Client: My target is ribosome-binding factor A from the Parcubacteria group: MSFRIKQINEQLRNDLAMLISEVAPFKDGLITITNVKTSPDLKNAKIYISVIPENHTGSALKVLRKNIKLLTSELRQKVHMKYIPRLSFHMDEKIKYMNEIDDVLRKIEKEDGRDNEENPSQDKKNG

My starting binder is this nanobody: QVQLVESGGGLVQAGGSLRLSCAASGFTLSLDNVHWYRQAPGKEREWVAAIGFSGGRTHYADSVKGRFTISRDNAKNTVYLQMNSLKPEDTAVYYCNVPGLSVDTGLTDYWGQGTQVTVSA

Here is the predicted structure of the unmutated complex.
């Protein structure tokens, strides 16, 4: 990831966190921007969020998506960014994904430790 | 360089109190939401509490509401979890977490090493 993209991602994270709290507040939970991924051509940025409580994530996404034009407009006016990529909001599933991996690993350990008679593993994929 | 260090864990009797600290170094907690999680042996990591950077709004899991209080002291670069009326089911390793931390390597999800809390009956 280029140094310029890193700077844009950090700027967007900081500026959007402030703007969400000011102009699109979500009363039913705490929204955290966990990652920002700006495309190499600088035209699009994906904004990843987590929400506490987690069961309010859908409502939080609806609020953010409903206000996306307002947030973009405020970003252009209040922060000194000459180039604003098109924003989209997405759920960050890192914690859910890690729990799913742990569950799979536990099942593999049980089967490996006893027998593999029904569904033997072919190979484990290494990244 | 960038670290989150939990402290204040220990052994305490049911009904007792502990105060956990999460000290940040290598960066300043100014635009960061901070969370506490806990994990008992053989169980999934469970969210406990969070404090926002703006307005200092706090949120708690139902299992700890009224007993735990999260607070932050930005001058000391530290977040606290005051745990009162402790129960044996609160026994766990407690972790502080700063999701989406903005550092020189980009946005990173940071976790401390954890501090053990053991509540005896």
């Amino acid at each position: 990831m280029s140094f310029r993209i890193k700077q844009i991602n950090e700027q967007l994270r900081n500026d959007l966190a402030m703007l969400i709290s000011e102009v699109a507040p979500f009363k039913d939970g705490l929204i955290t921007i966990t990652n920002v991924k700006t495309s190499p051509d600088l035209k699009n940025a994906k904004i990843y969020i987590s929400v506490i409580p987690e069961n309010h994530t859908g409502s939080a996404l609806k609020v953010l998506r409903k206000n996306i034009k307002l947030l973009t407009s405020e970003l252009r006016q209040k922060v000194h960014m000459k180039y604003i990529p098109r924003l989209s909001f997405h759920m960050d599933e890192k914690i859910k994904y890690m729990n799913e991996i742990d569950d799979v690993l536990r099942k593999i350990e049980k089967e490996d430790g006893r027998d593999n008679e029904e569904n033997p593993s072919q190979d484990k994929k290494n990244g | 360089q960038v670290q989150l260090v939990e402290s204040g864990g220990g052994l305490v009797q049911a009904g007792g109190s502990l105060r956990l600290s999460c000290a940040a170094s290598g960066f300043t907690l100014s635009l960061d939401n901070v969370h506490w999680y806990r994990q008992a042996p053989g169980k999934e990591r469970e969210w406990v509490a969070a404090i926002g950077f703006s307005g200092g709004r706090t949120h708690y899991a139902d299992s700890v509401k009224g007993r735990f209080t999260i607070s932050r002291d930005n001058a000391k670069n530290t977040v606290y979890l005051q745990m009162n009326s402790l129960k044996p089911e609160d026994t766990a390793v407690y972790y502080c977490n700063v999701p989406g931390l903005s550092v020189d390597t980009g946005l990173t999800d940071y976790w401390g090493q954890g501090t053990q809390v053991t509540v005896s009956a």

How does it sit?

Consultant: Structures and binding outcomes here are all computed predictions, not measurements. Numbering is sequential along each chain, not an antibody scheme.

The binder spans a helix and neighbouring strands. On the helix, target R13 forms a salt bridge with binder D32 and hydrogen bonds with the backbones of binder L31 and G100, while binder F53 rests on target A17 and M18. On the strands, binder N33 hydrogen-bonds to target I31 and T32. Binder L107 reaches both regions, and framework W47 meets target I52.

Client: The first round is I51Y/S102V. Binder I51 in CDR2 grazes target L30, and S102 in CDR3 grazes target E10. Should I expect binding to stay intact or change?

Consultant: Expect a large change for the better, making this the baseline. Binder V102 packs against target E10 and R13, and binder L107 also reaches E10, while Y51 has no lasting target contact. Valine plausibly suits the carbon stems of those charged side chains, though neither substitution can be credited alone.

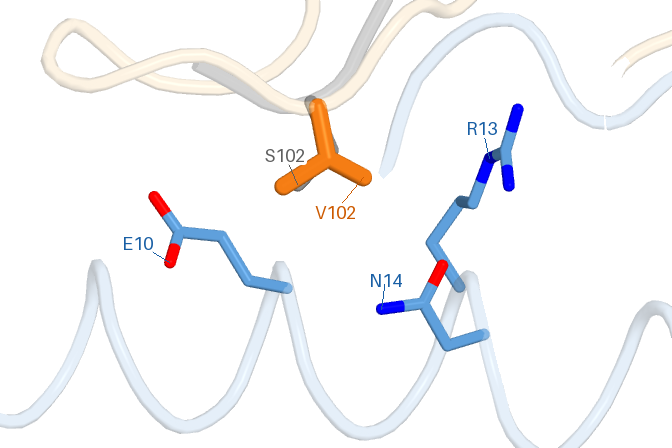
S102V beside target E10, R13 and N14, with the old side chain gray, the new one orange and target residues blue. These views use one predicted model apiece and draw its polar contacts as dashes; the text follows the consensus of the predictions, so the two can differ.

Client: D32W replaces the CDR1 aspartate paired with target R13. The variant and the baseline bind about equally: true or false?

Consultant: False; predicted binding is worse. W32 lies against target R13 without the salt bridge, and binder L31 loses its hydrogen bond to R13 and its packing with target N14 and M18. The bulky indole may displace its neighbour.

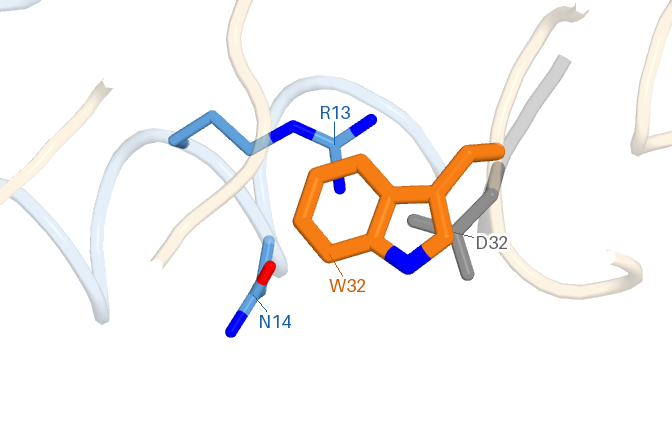
D32W beside target R13 and N14.

Client: G100V changes the CDR3 glycine whose backbone bonds to target R13. How would you characterise its impact on the bound state?

Consultant: It is predicted to be greatly destabilised, and no reliable pose emerges. A branched side chain may not fit here, or the loop may need a backbone shape that favours glycine.

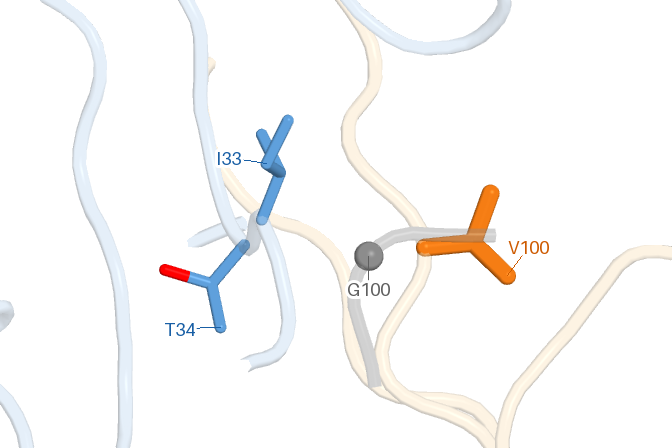
G100V laid onto the baseline pose, with target I33 and T34.

Client: Next is N33D/G106A. Binder N33 in CDR1 touches target L30 and bonds to target T32 and the I31 backbone; G106 in CDR3 skims target K6 and E10. Which way does binding move, if at all?

Consultant: Steeply downward in the prediction, with no dependable placement. Disrupted hydrogen bonding at binder position 33 could explain it, but this round cannot separate the substitutions.

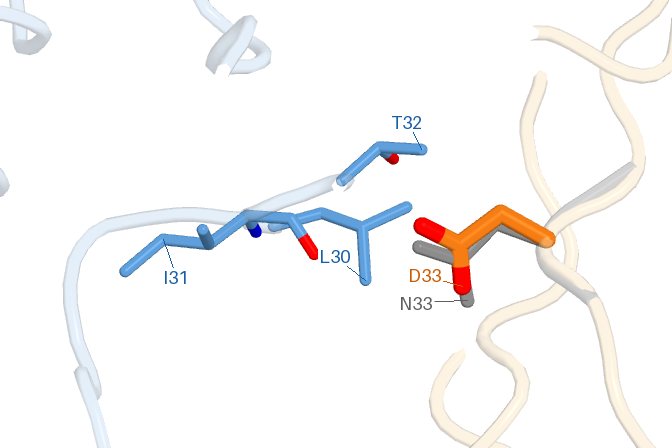
N33D laid onto the baseline pose, with target L30, I31 and T32.

Client: In CDR3, L101 brushes target R13 and T108 has no consistent contact. Could L101R/T108P cost the binder some grip, or add some?

Consultant: The modelled grip loosens greatly, and the pose shifts. R101 forms a salt bridge with target E10 but sits near the likewise positive target R13. Binder V102 loses target R13, and binder L107 loses target E10. Charge repulsion, proline's constraint on the loop, or both may be responsible.

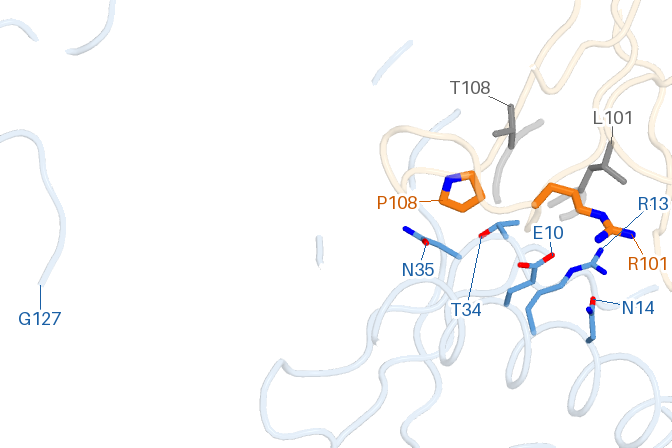
L101R/T108P with target E10, R13, N14, T34, N35 and G127.

Client: Binder L31 bonds through its backbone to target R13 and lies against N14 and M18; binder F53 in CDR2 contacts target A17. Frankly, is L31N/F53Y good, bad or neutral news?

Consultant: Bad news: predicted binding suffers heavily. N31 keeps the backbone bond but loses the packing, while Y53 stays on target A17 and adds a hydrogen bond to its backbone. More polar side chains may suit this greasy patch poorly, though either substitution could be the cause.

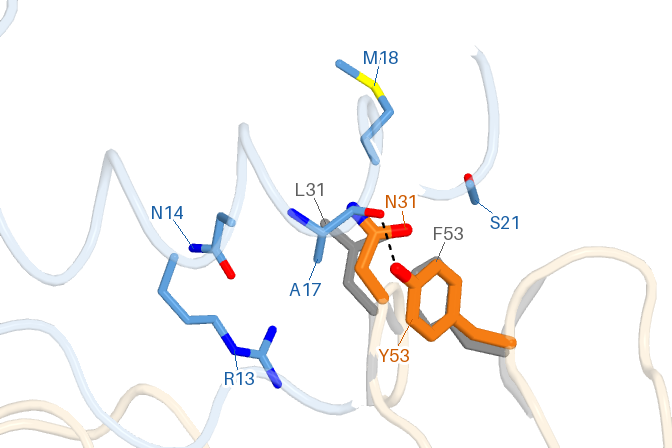
L31N/F53Y with target R13, N14, A17, M18 and S21.

Client: V103 in CDR3 only skirts target K6 and E10. Should I expect V103R to leave binding intact or change it?

Consultant: Expect a change for the worse. R103 makes just a glancing contact with target E10 and no salt bridge. The contacts do not explain the decline.

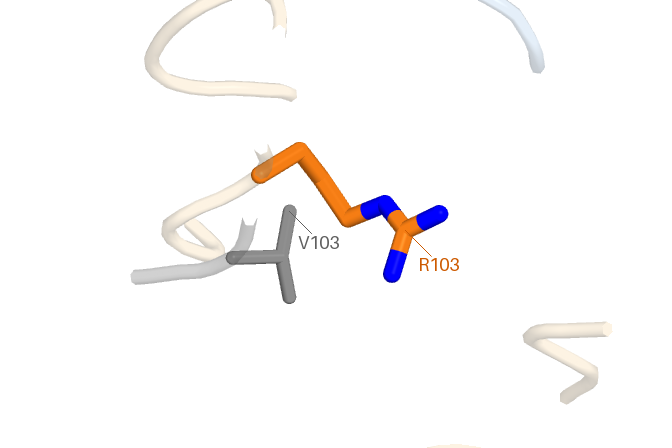
V103R, with no target residue near enough to draw.

Client: Now N33D alone, at the binder position facing target L30, I31 and T32. It binds about as well as the baseline: true or false?

Consultant: False; it is predicted to bind far worse, with no trustworthy pose, so the damage does not require G106A. Asparagine's amide can both donate and accept hydrogen bonds. Aspartate keeps the shape but cannot donate, and probably brings an unpaired charge against the target backbone.

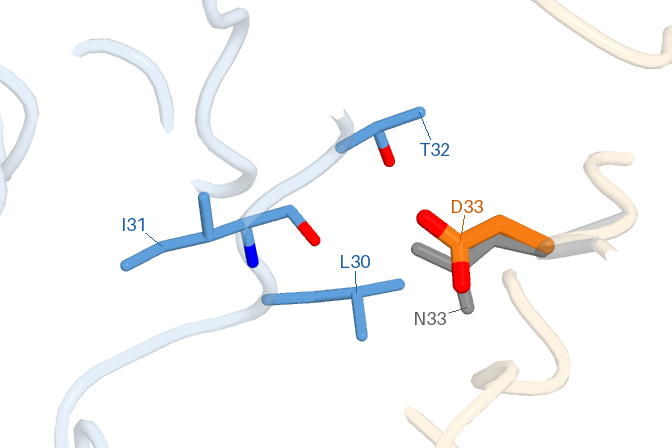
N33D alone, overlaid on the baseline pose beside target L30, I31 and T32.

Client: N33E puts glutamate at that same hydrogen-bonding position. What is the impact on the bound state?

Consultant: The computed bound state is strongly destabilised, with no clear docking arrangement. Glutamate also lacks a donor, and its extra length may add crowding.

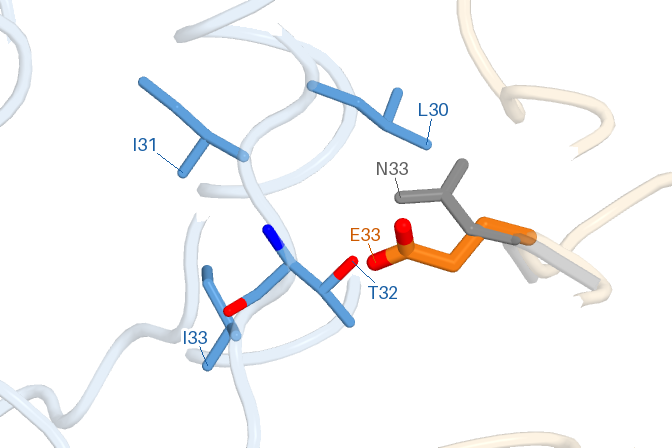
N33E laid onto the baseline pose, with target L30, I31, T32 and I33.

Client: R57 in CDR2 hydrogen-bonds to the backbone of target F26, and binder G100 to target R13. For R57Y/G100L, what is the direction of any change?

Consultant: Sharply downward for predicted binding, leaving the pose uncertain. The valine result makes leucine at position 100 a plausible cause; the effect of R57Y alone is unknown.

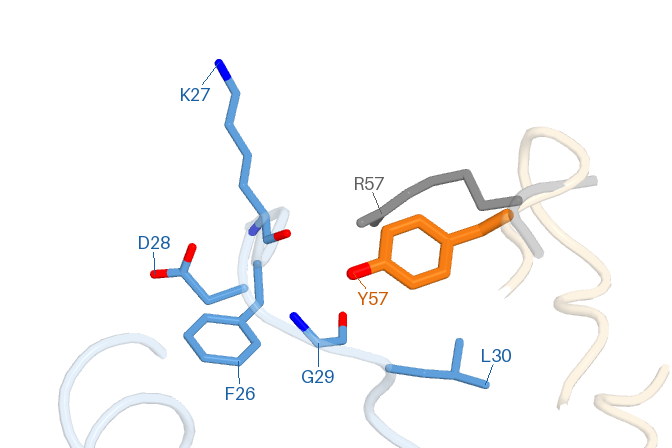
R57Y laid onto the baseline pose, with target F26, K27, D28, G29 and L30.

Client: N33S puts a small, neutral side chain where the binder bonds to target I31 and T32. Could that alter the grip?

Consultant: Yes, the predicted grip loosens greatly, and no convincing pose appears. Charge therefore cannot be the whole explanation at this position. Serine can donate a hydrogen bond but is shorter, suggesting that the strand needs both asparagine's reach and its amide.

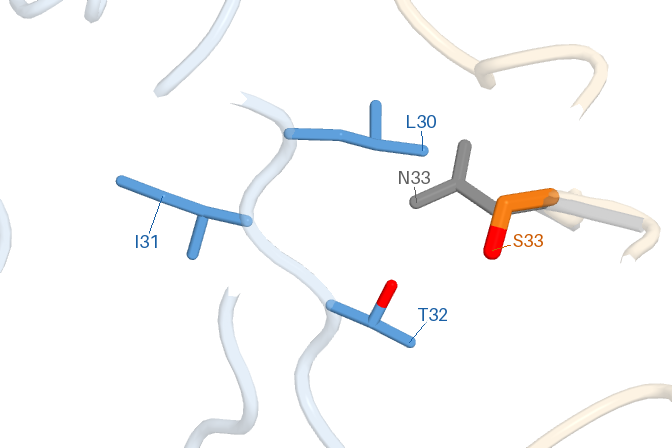
N33S laid onto the baseline pose, with target L30, I31 and T32.

Client: G100N gives a polar side chain to the binder position whose backbone meets target R13. Plainly, what is the news for binding?

Consultant: Binding is predicted to suffer badly, again without a reliable pose. With polar asparagine faring like nonpolar valine, space or backbone geometry seems more important here than polarity.

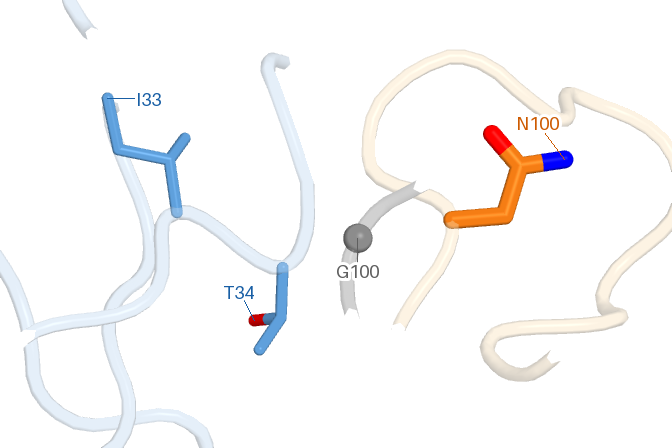
G100N with target I33 and T34.

Client: D32Y exchanges the binder's salt-bridge partner for target R13 for a tyrosine. Should I expect binding to hold or change?

Consultant: Expect a change for the better; D32Y joins I51Y/S102V in the baseline. Y32 packs against target R13, binder F53 regains target M18, and binder L107 gains target T34. Binder G100 loses its bond to R13, and binder L31 its packing with target N14 and M18.

An aromatic ring can pair well with arginine's flat, positive end, yet tryptophan offers that too. Tyrosine preserves the L31 backbone bond that tryptophan loses, so its smaller ring may simply fit better.

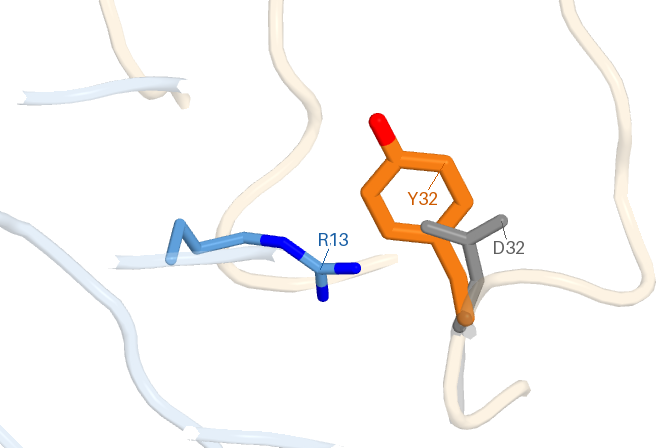
D32Y beside target R13.

Client: Binder L31 now holds target R13 through its backbone alone. L31F and the new baseline bind about equally: true or false?

Consultant: True, about equally in the prediction, so the baseline keeps leucine. F31 makes the same backbone bond and adds no packing, which suggests the ring contributes little.

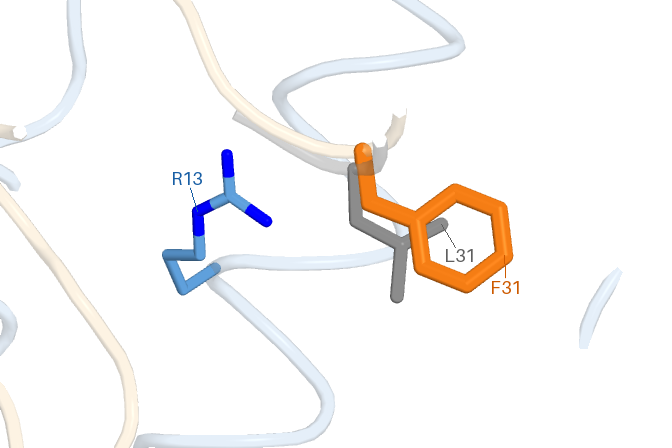
L31F beside target R13.

Client: Binder F53 covers target A17 and M18. How would you characterise the bound state after F53P?

Consultant: Greatly destabilised, as modelled. P53 touches target M18 but no longer A17, and binder S54 trades its hydrogen bond to target S21 for contact with M18. Proline probably covers too little of the patch and may reshape CDR2.

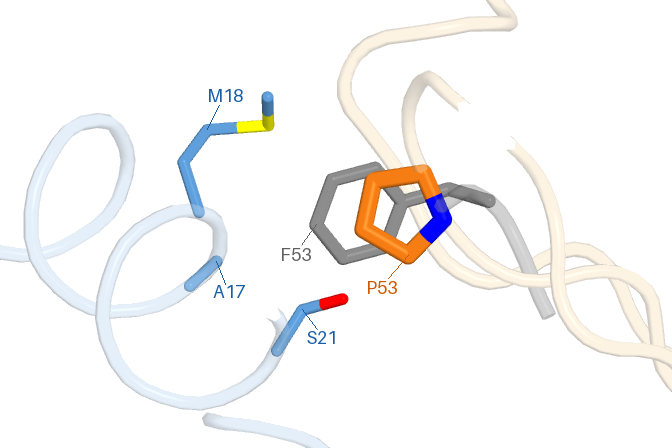
F53P with target A17, M18 and S21.

Client: Binder G52 in CDR2 lightly touches target L30. Which way, if any, does G52L move binding?

Consultant: Far downward in the prediction, with no credible pose. Leucine may need more room than exists beside target L30, or disturb the loop carrying binder F53.

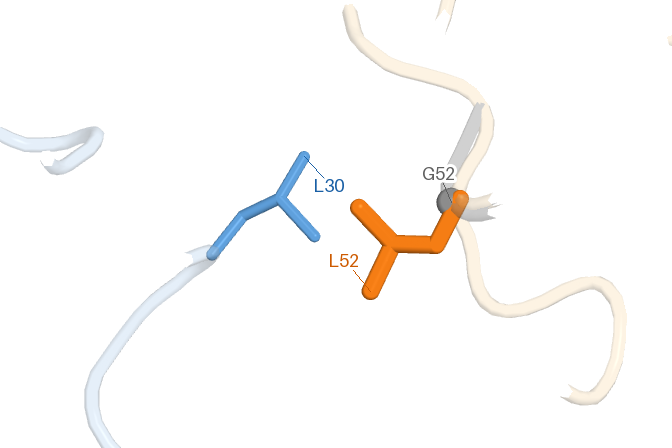
G52L laid onto the baseline pose, with target L30.

Client: Which design comes out best overall?

Consultant: D32Y/I51Y/S102V, which has a confidently modelled interface and is predicted to bind far better than the start. Its sequence is: QVQLVESGGGLVQAGGSLRLSCAASGFTLSLYNVHWYRQAPGKEREWVAAYGFSGGRTHYADSVKGRFTISRDNAKNTVYLQMNSLKPEDTAVYYCNVPGLVVDTGLTDYWGQGTQVTVSA

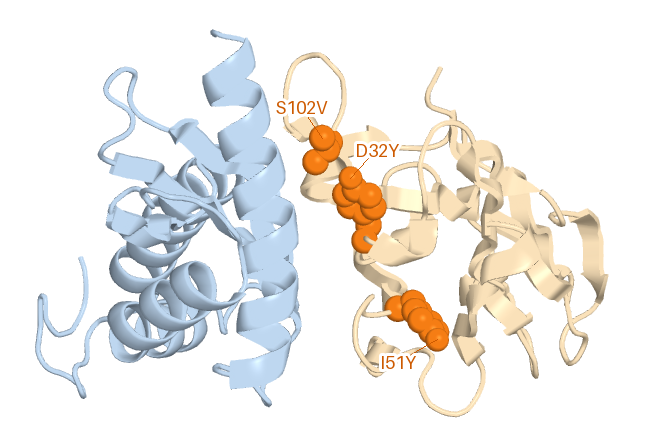
The whole final complex, with the target pale blue, the binder pale orange and side chains that differ from the start as orange spheres.

Client: What does this target want from a binder?

Consultant: Along the helix, the predictions favour packing around target R13, from tyrosine at binder position 32 and leucine at 107, with a backbone hydrogen bond from position 31, where leucine or phenylalanine serves. They favour binder F53 over target A17 and M18, with binder S54 bonding to target S21. Binder V102 lies against target E10, though its benefit is seen only together with Y51.

Along the strands, they favour asparagine at binder position 33, bonding to target I31 and T32. Binder H59, P99 and W47 cover target L30, T32 and I52 respectively, and elsewhere binder D109 pairs with target K94.

On the binder, the predictions favour keeping glycine at 52 and 100, and avoiding acids or serine at 33, tryptophan at 32, proline at 53 and arginine at 103. They also disfavour L31N/F53Y and L101R/T108P, each of which gains a polar bond while giving up packing.